Fitting a nanobody to a bacterial cyclophilin-like domain

A surface that mixes aromatic rings with charged groups poses a chemical problem: a binder must cover the greasy parts without stranding a charge away from water. The strands and loops at this site on a bacterial cyclophilin-like domain-containing protein form such a surface. No experimental affinities lie behind this account; structures and outcomes alike are predictions.

Target sequence: MKLTIGETVLTAALADNSSAKALEAKLKDGPITIQMEDYARMEKVGNLPFRLPTNDQSITTQAGDLILYLGRSFVIYYAPNSWRFTKLGHIEGVTAQELKKILGRGDVTVTLSQD

Starting nanobody sequence: QVQLQESGGGLVQAGGSLRLSCAASGRTSSIKAMGWFRQAPGKEREFVTAIFLIYGDTNYADSVKGRFTISRDNAKNTAYLQMNSLKPEDTAVYYCAGLRRRPSMDEEYYDYWGQGTQVTVSS

Co-folded model of the target and the binder:
Amino acid sequence: MKLTIGETVLTAALADNSSAKALEAKLKDGPITIQMEDYARMEKVGNLPFRLPTNDQSITTQAGDLILYLGRSFVIYYAPNSWRFTKLGHIEGVTAQELKKILGRGDVTVTLSQD
Amino acid sequence: QVQLQESGGGLVQAGGSLRLSCAASGRTSSIKAMGWFRQAPGKEREFVTAIFLIYGDTNYADSVKGRFTISRDNAKNTAYLQMNSLKPEDTAVYYCAGLRRRPSMDEEYYDYWGQGTQVTVSS
């Protein structure tokens, strides 16, 4: 899966679960653009235009983790947090510092697309 | 300006049950999550459980899963911890904590803390 943030394109490895497969299936219908807000200086969060099935587990996040929260919230973590989450995937090929710079301060627009 | 007050601690035999209460007062509308942490003598304070007040989702430490249940009464601004099948290892001071955002297992994110209530489980 690709994430487009301004002029930057990142690649994420999707998790092997029904939630990530359902997201991948939705991406076959075209790109998804999400308006995301910065939350608590640890994550960017926005809503998917649909709900996905959940596979919640106790997870400690790391920078680059892609999370589904409560079946609809799409979350990009750039700092650790521990809660019950569904892991959707992980952004590859970037450091935590690079990701934080790419995401920027405040709100960000992210477009999800097929590889 | 939020105050949290725990109650319901005490001495109980192993296998017994206790119910802790945490009453919130002041600007309680600012609280989005409530949780319980505990500190045994000579140990670091550890996460027990928390609840997101808006959506009702919860998480539990593995050591208490299946034995402890968090709940709340919104009308009373009160969170509860039902503790069943208590073990001597559950002996600790139990702290109620409040958070102005989504809950976390990490205590450093909590904004408000109660004074603590002692729970002692005798063998």

Numbering is sequential along each chain, not by an antibody scheme. The nanobody began with CDR2 beside the target's Tyr69, Leu70 and Trp83, and CDR3 stretching from the target's Tyr39 to its Trp83. Each round mutated the baseline, the best nanobody so far, and was compared with it.

The first round, Asp57Ile + Thr58Glu, was strongly disfavored by the calculation. Asp57 in CDR2 had hydrogen-bonded to the target's Tyr69 and Trp83, while Thr58 only grazed the target. Isoleucine cannot make those bonds, a plausible cause, although the variant had no reliable pose to inspect.

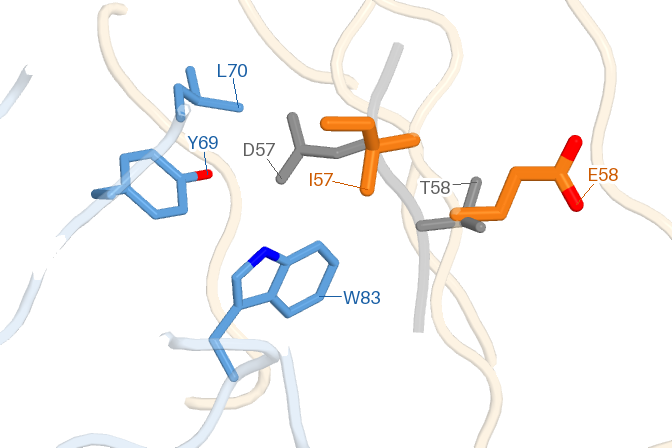
Asp57Ile + Thr58Glu near the target's Tyr69, Leu70 and Trp83, with old side chains gray, new ones orange and target residues blue. In every panel, a dashed line is a polar contact in that particular model; some don't hold up in repeat predictions, and the text doesn't count them.

Arg101Met, in CDR3, gave higher predicted affinity and became the baseline. Methionine kept arginine's contacts with the target's Tyr39 and Ala40 and also reached its Met42, suggesting that an uncharged chain suited this patch. Elsewhere, the nanobody's Asp57 gained a salt bridge and Thr58 a backbone hydrogen bond to the target's Arg84, while Asp106 bonded to the target's Ser82 backbone.

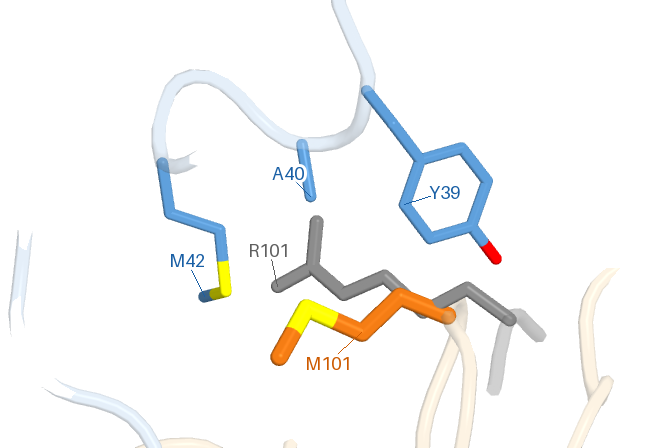
Arg101Met beside the target's Tyr39, Ala40 and Met42.

Tyr109Phe left predicted affinity essentially unchanged and was not kept. This CDR3 ring still lay against the target's Met42 but lost its hydrogen bond to the Pro80 backbone. That bond was apparently dispensable, or was offset by a new one from the nanobody's Ser104 to the target's Ser82.

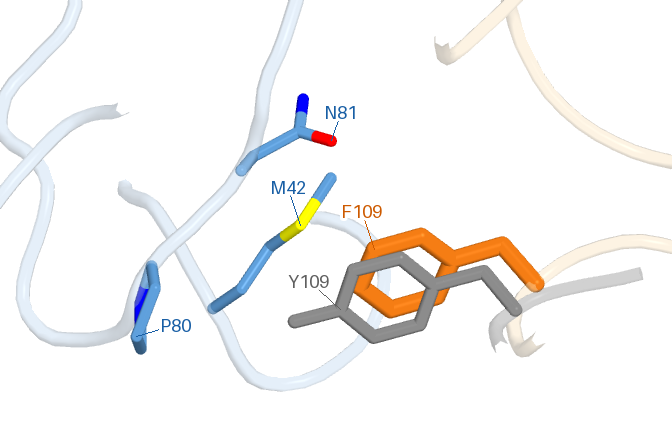
Tyr109Phe with the target's Met42, Pro80 and Asn81.

With Ala50Ile, predicted affinity was much lower. The small CDR2 alanine had sat against the target's Trp83, and the variant could not be placed convincingly. A branched side chain probably needed more room than the indole ring allowed.

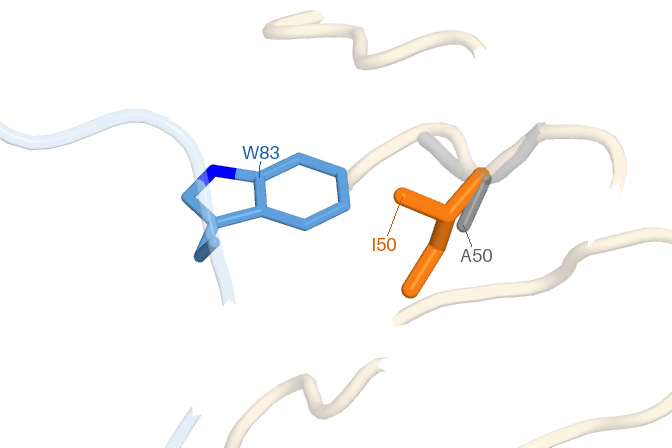
Ala50Ile overlaid on the baseline pose at the target's Trp83.

The calculation strongly disfavored Phe52Gly + Asn59His. In CDR2, Phe52 had rested against the target's Tyr69, while Asn59 bonded to the target's Ser58 and touched Trp83 and Arg84. No trustworthy pose emerged, and either the missing ring or the bulkier histidine could have been responsible.

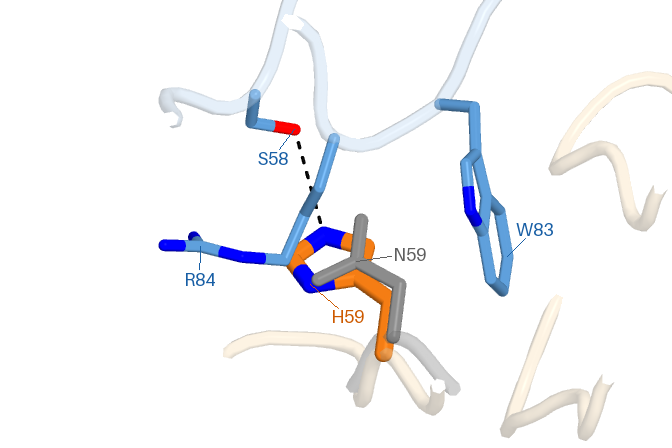
Asn59His among the target's Ser58, Trp83 and Arg84.

Arg102Ser + Ser104Asp lowered predicted affinity. Arg102 had lain along the target's Tyr39 and Tyr69 and formed a salt bridge with Glu43; serine offered only a hydrogen bond to Glu43. Asp104 kept the bond to the target's Asn81 and added contact with Ser82, but the links from nanobody residues 57 and 58 to Arg84 disappeared. Uncovering the tyrosines may have outweighed the gains.

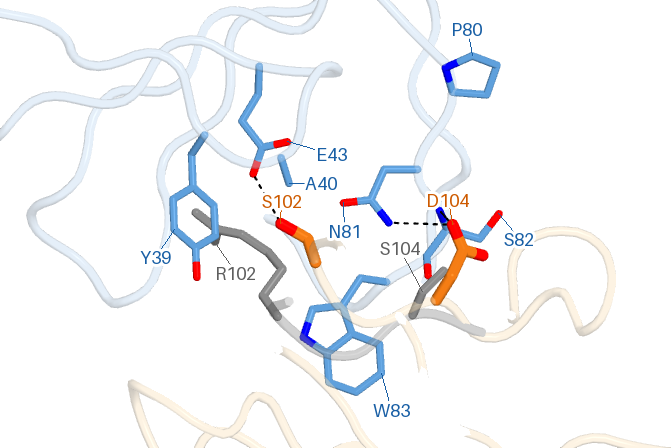
Arg102Ser + Ser104Asp near the target's Tyr39, Glu43, Asn81 and Ser82.

For Asp57Gly, predicted affinity was far lower, with no dependable pose. This single mutation removed the carboxylate that had engaged the target's Tyr69, Trp83 and Arg84. Tyrosine's hydroxyl and tryptophan's ring NH both donate hydrogen bonds, which probably made aspartate a good partner.

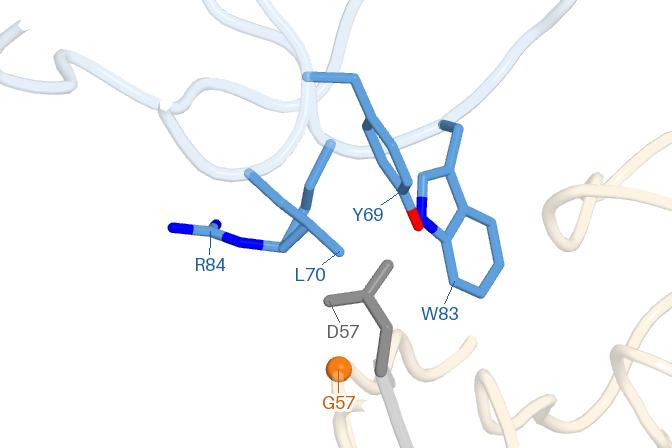
Asp57Gly with the target's Tyr69, Leu70, Trp83 and Arg84.

Asp57Phe + Asn59Asp was also heavily disfavored by the calculation and yielded no credible complex. Phenylalanine could not replace Asp57's polar bonds, and a carboxylate at position 59, near the target's Arg84, evidently did not compensate. Its own effect remained unknown.

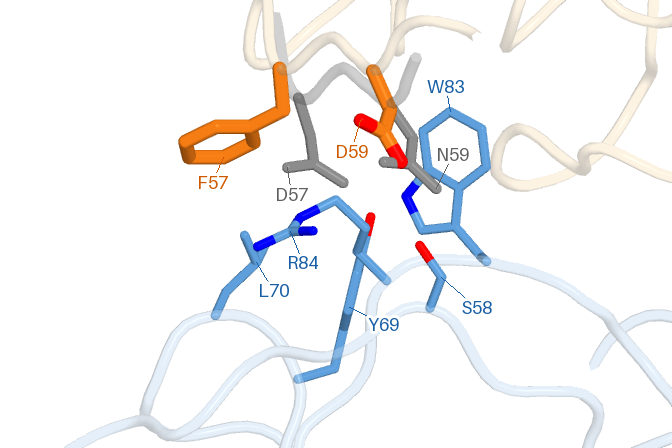
Asp57Phe + Asn59Asp near the target's Ser58, Tyr69, Trp83 and Arg84.

Predicted affinity was lower for Thr58Tyr + Met105Leu. Tyr58 retained the backbone bond to the target's Arg84, and Leu105 in CDR3 retained methionine's backbone pairing with the target's Ser82 and contact with Trp83. The losses lay elsewhere: the nanobody's Asn59 released the target's Ser58, and Arg102 left Tyr39. The local contacts did not explain why.

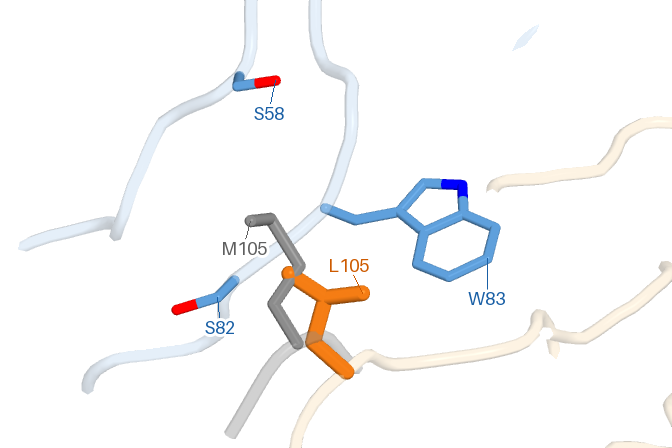
Met105Leu with the target's Ser58, Ser82 and Trp83.

Phe52Ile + Tyr109Asp brought much lower predicted affinity and an unresolved binding mode. It removed the rings lying against the target's Tyr69 and Met42, and put a charge near that methionine. The two effects could not be separated.

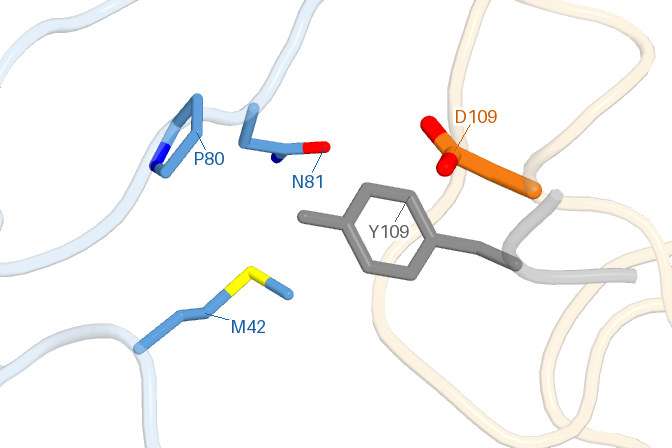
Tyr109Asp beside the target's Met42, Pro80 and Asn81.

The calculation disfavored Phe52Asp + Asp106Tyr. Asp52 exchanged ring packing for a hydrogen bond to the target's Tyr69. Tyr106 spread over the target's Pro80, Asn81 and Ser82, still bonding to the serine but no longer to its backbone. The nanobody's Asp57 also lost its packing against Tyr69, so poorer coverage of that ring may have contributed.

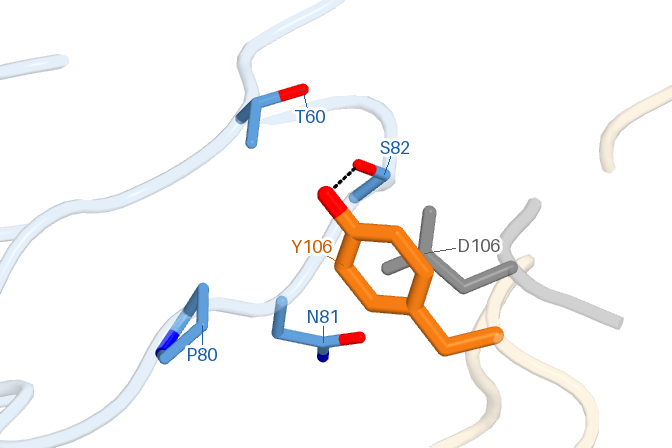
Asp106Tyr with the target's Thr60, Pro80, Asn81 and Ser82.

With Thr58Tyr + Ser104Leu, predicted affinity fell steeply, and the placement was uncertain. Tyr58 had previously been compatible with a defined pose, so suspicion fell on Leu104, which added bulk and could not reproduce serine's hydrogen bond to the target's Asn81.

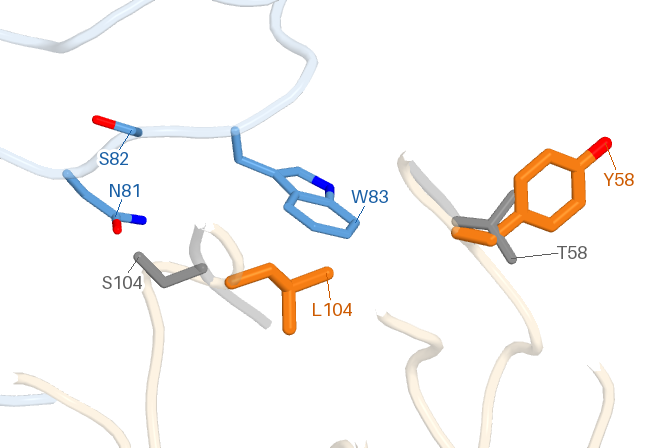
Thr58Tyr + Ser104Leu overlaid on the baseline pose near the target's Asn81, Ser82 and Trp83.

Pro103Tyr + Tyr109Phe was strongly disfavored by the calculation, leaving no reliable model. Since Tyr109Phe alone had been neutral, Pro103Tyr was the likelier cause. Proline had nestled against the target's Trp83, and a large, less constrained residue may have crowded that ring or reshaped CDR3.

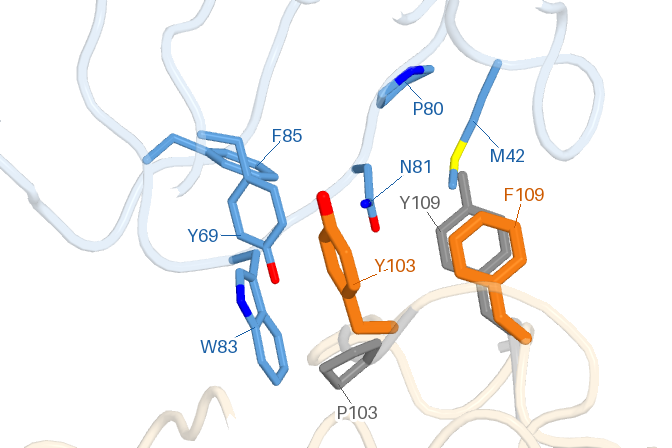
Pro103Tyr + Tyr109Phe near the target's Met42, Pro80, Trp83 and Phe85.

Met101Phe + Tyr109Gln gave much higher predicted affinity, and both mutations entered the baseline. Phe101 covered the target's Tyr39 and Ala40 but no longer Met42, while Gln109 only brushed Met42, Pro80 and Asn81. The nanobody's Ser104 gained a bond to the target's Ser82 backbone. A ring against Tyr39 may have helped, but the contacts hardly explained so large a gain, and neither mutation was tested alone.

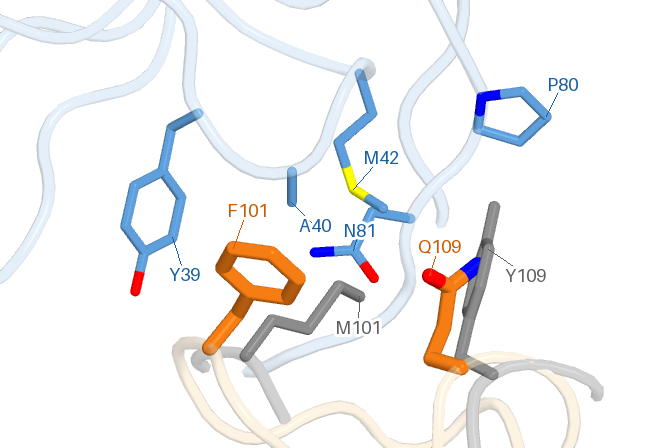
Met101Phe + Tyr109Gln with the target's Tyr39, Ala40, Met42, Pro80 and Asn81.

Met105Glu was disfavored by the calculation. Glutamate preserved the backbone pairing with the target's Ser82 and the contact with Trp83, but CDR2 lost its polar links to the target's Arg84 and Ser58. Methionine's flexible, nonpolar chain perhaps fitted beside the indole better than either a charge or the earlier branched leucine.

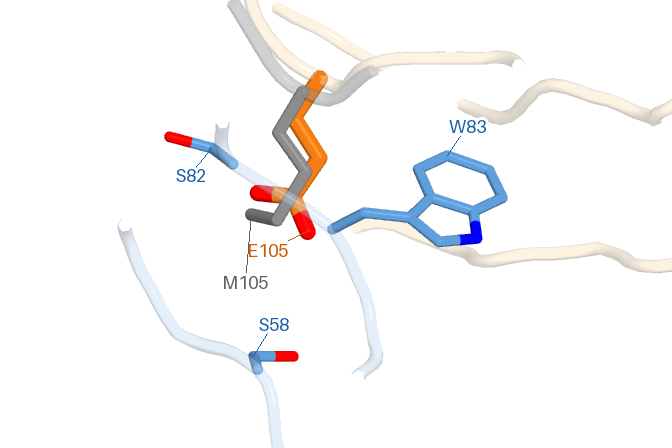
Met105Glu beside the target's Ser58, Ser82 and Trp83.

Predicted affinity was far lower with Phe101Gly + Met105Glu. Glu105 made the same local contacts as before, while Gly101 scarcely reached the target's Tyr39, and the nanobody's Asn59 again lost its bond to the target's Ser58. The drop exceeded that of Met105Glu alone, suggesting that Phe101 had been useful in this setting.

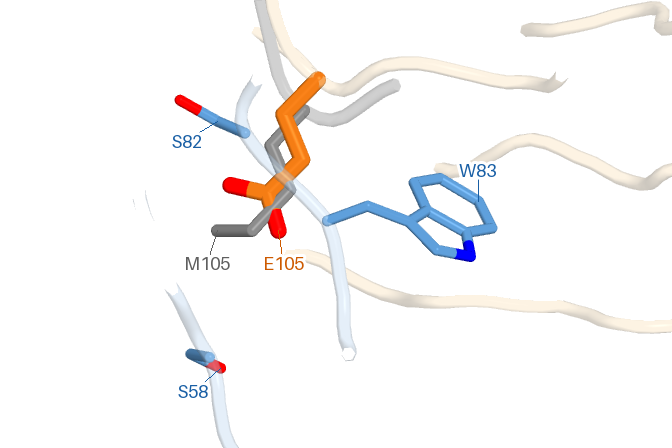
Met105Glu with the target's Ser58, Ser82 and Trp83.

Phe101Gly + Arg102Leu was strongly favored by the calculation and became the baseline. Arg102's salt bridge to the target's Glu43 and hydrogen bond to Tyr77 vanished. Leu102 instead settled among the target's Tyr39, Glu43, Val45, Tyr69 and Val75, bonding to Glu43 through its own backbone.

Gly101 made little contact, but the nanobody's Lys32 now met the target's Tyr39, Leu99 met Met42, and Arg100 paired backbones with Ala40. CDR2's polar links to the target's Arg84 and Ser58 were lost. Glycine may have let the loop rearrange so that leucine could fill a hydrophobic pocket, though the credit belonged to the pair.

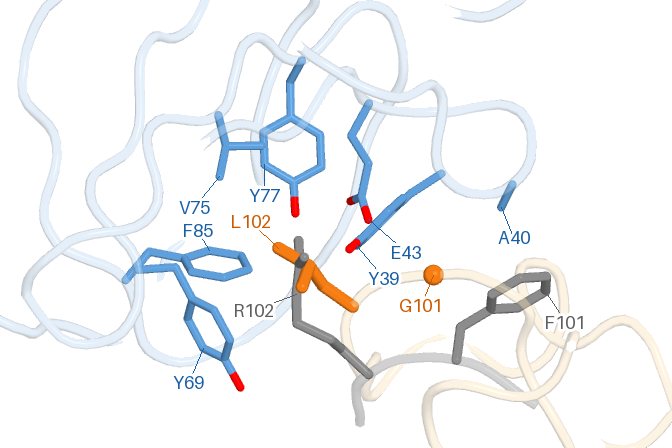
Phe101Gly + Arg102Leu among the target's Tyr39, Glu43, Tyr69 and Val75.

Leu102Glu made predicted affinity much lower. Glutamate still touched the target's Tyr39 but lost the valines and Tyr69, and brought its negative charge close to Glu43. The new contacts of nanobody residues 32, 99 and 100 also disappeared, consistent with leucine having anchored the loop.

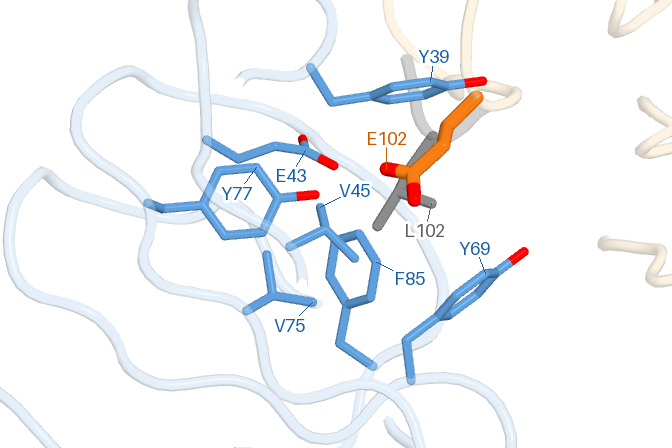
Leu102Glu near the target's Tyr39, Glu43, Val45 and Val75.

The best design overall carried Arg101Gly + Arg102Leu + Tyr109Gln relative to the start, with much higher predicted affinity and a confidently modelled interface. In it, Gln109 touched the target's Met42 and bonded to the Pro80 backbone. The nanobody's Asp111 formed a salt bridge with the target's Arg41, although its Arg100 lay near that same positive charge.

Final nanobody sequence: QVQLQESGGGLVQAGGSLRLSCAASGRTSSIKAMGWFRQAPGKEREFVTAIFLIYGDTNYADSVKGRFTISRDNAKNTAYLQMNSLKPEDTAVYYCAGLRGLPSMDEEQYDYWGQGTQVTVSS

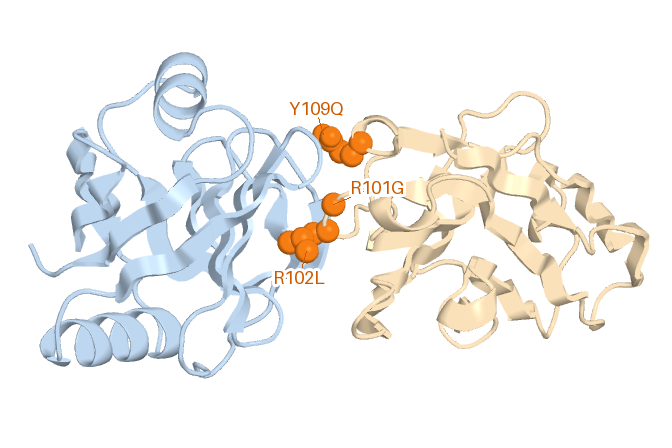
The final complex, with the target pale blue, the nanobody pale orange and side chains differing from the start as orange spheres.

For this target, the predictions favor a hydrophobic side chain at nanobody position 102, here leucine paired with Gly101, in the pocket lined by the target's Tyr39, Val45, Tyr69 and Val75. They favor Asp57 accepting hydrogen bonds from the target's Tyr69 and Trp83, and a close fit around Trp83 from the nanobody's Ala50, Pro103 and Met105. With less certainty, they support Phe52 against the target's Tyr69 and small polar residues at 104 and 106 along its Asn81 and Ser82. Position 109 did not need a ring, and salt bridges to the target's Glu43 and Arg84 could be given up. The changes to avoid, by these calculations, are extra bulk at 50 and probably 103, loss of the carboxylate at 57, and negative charge at 102 or 105.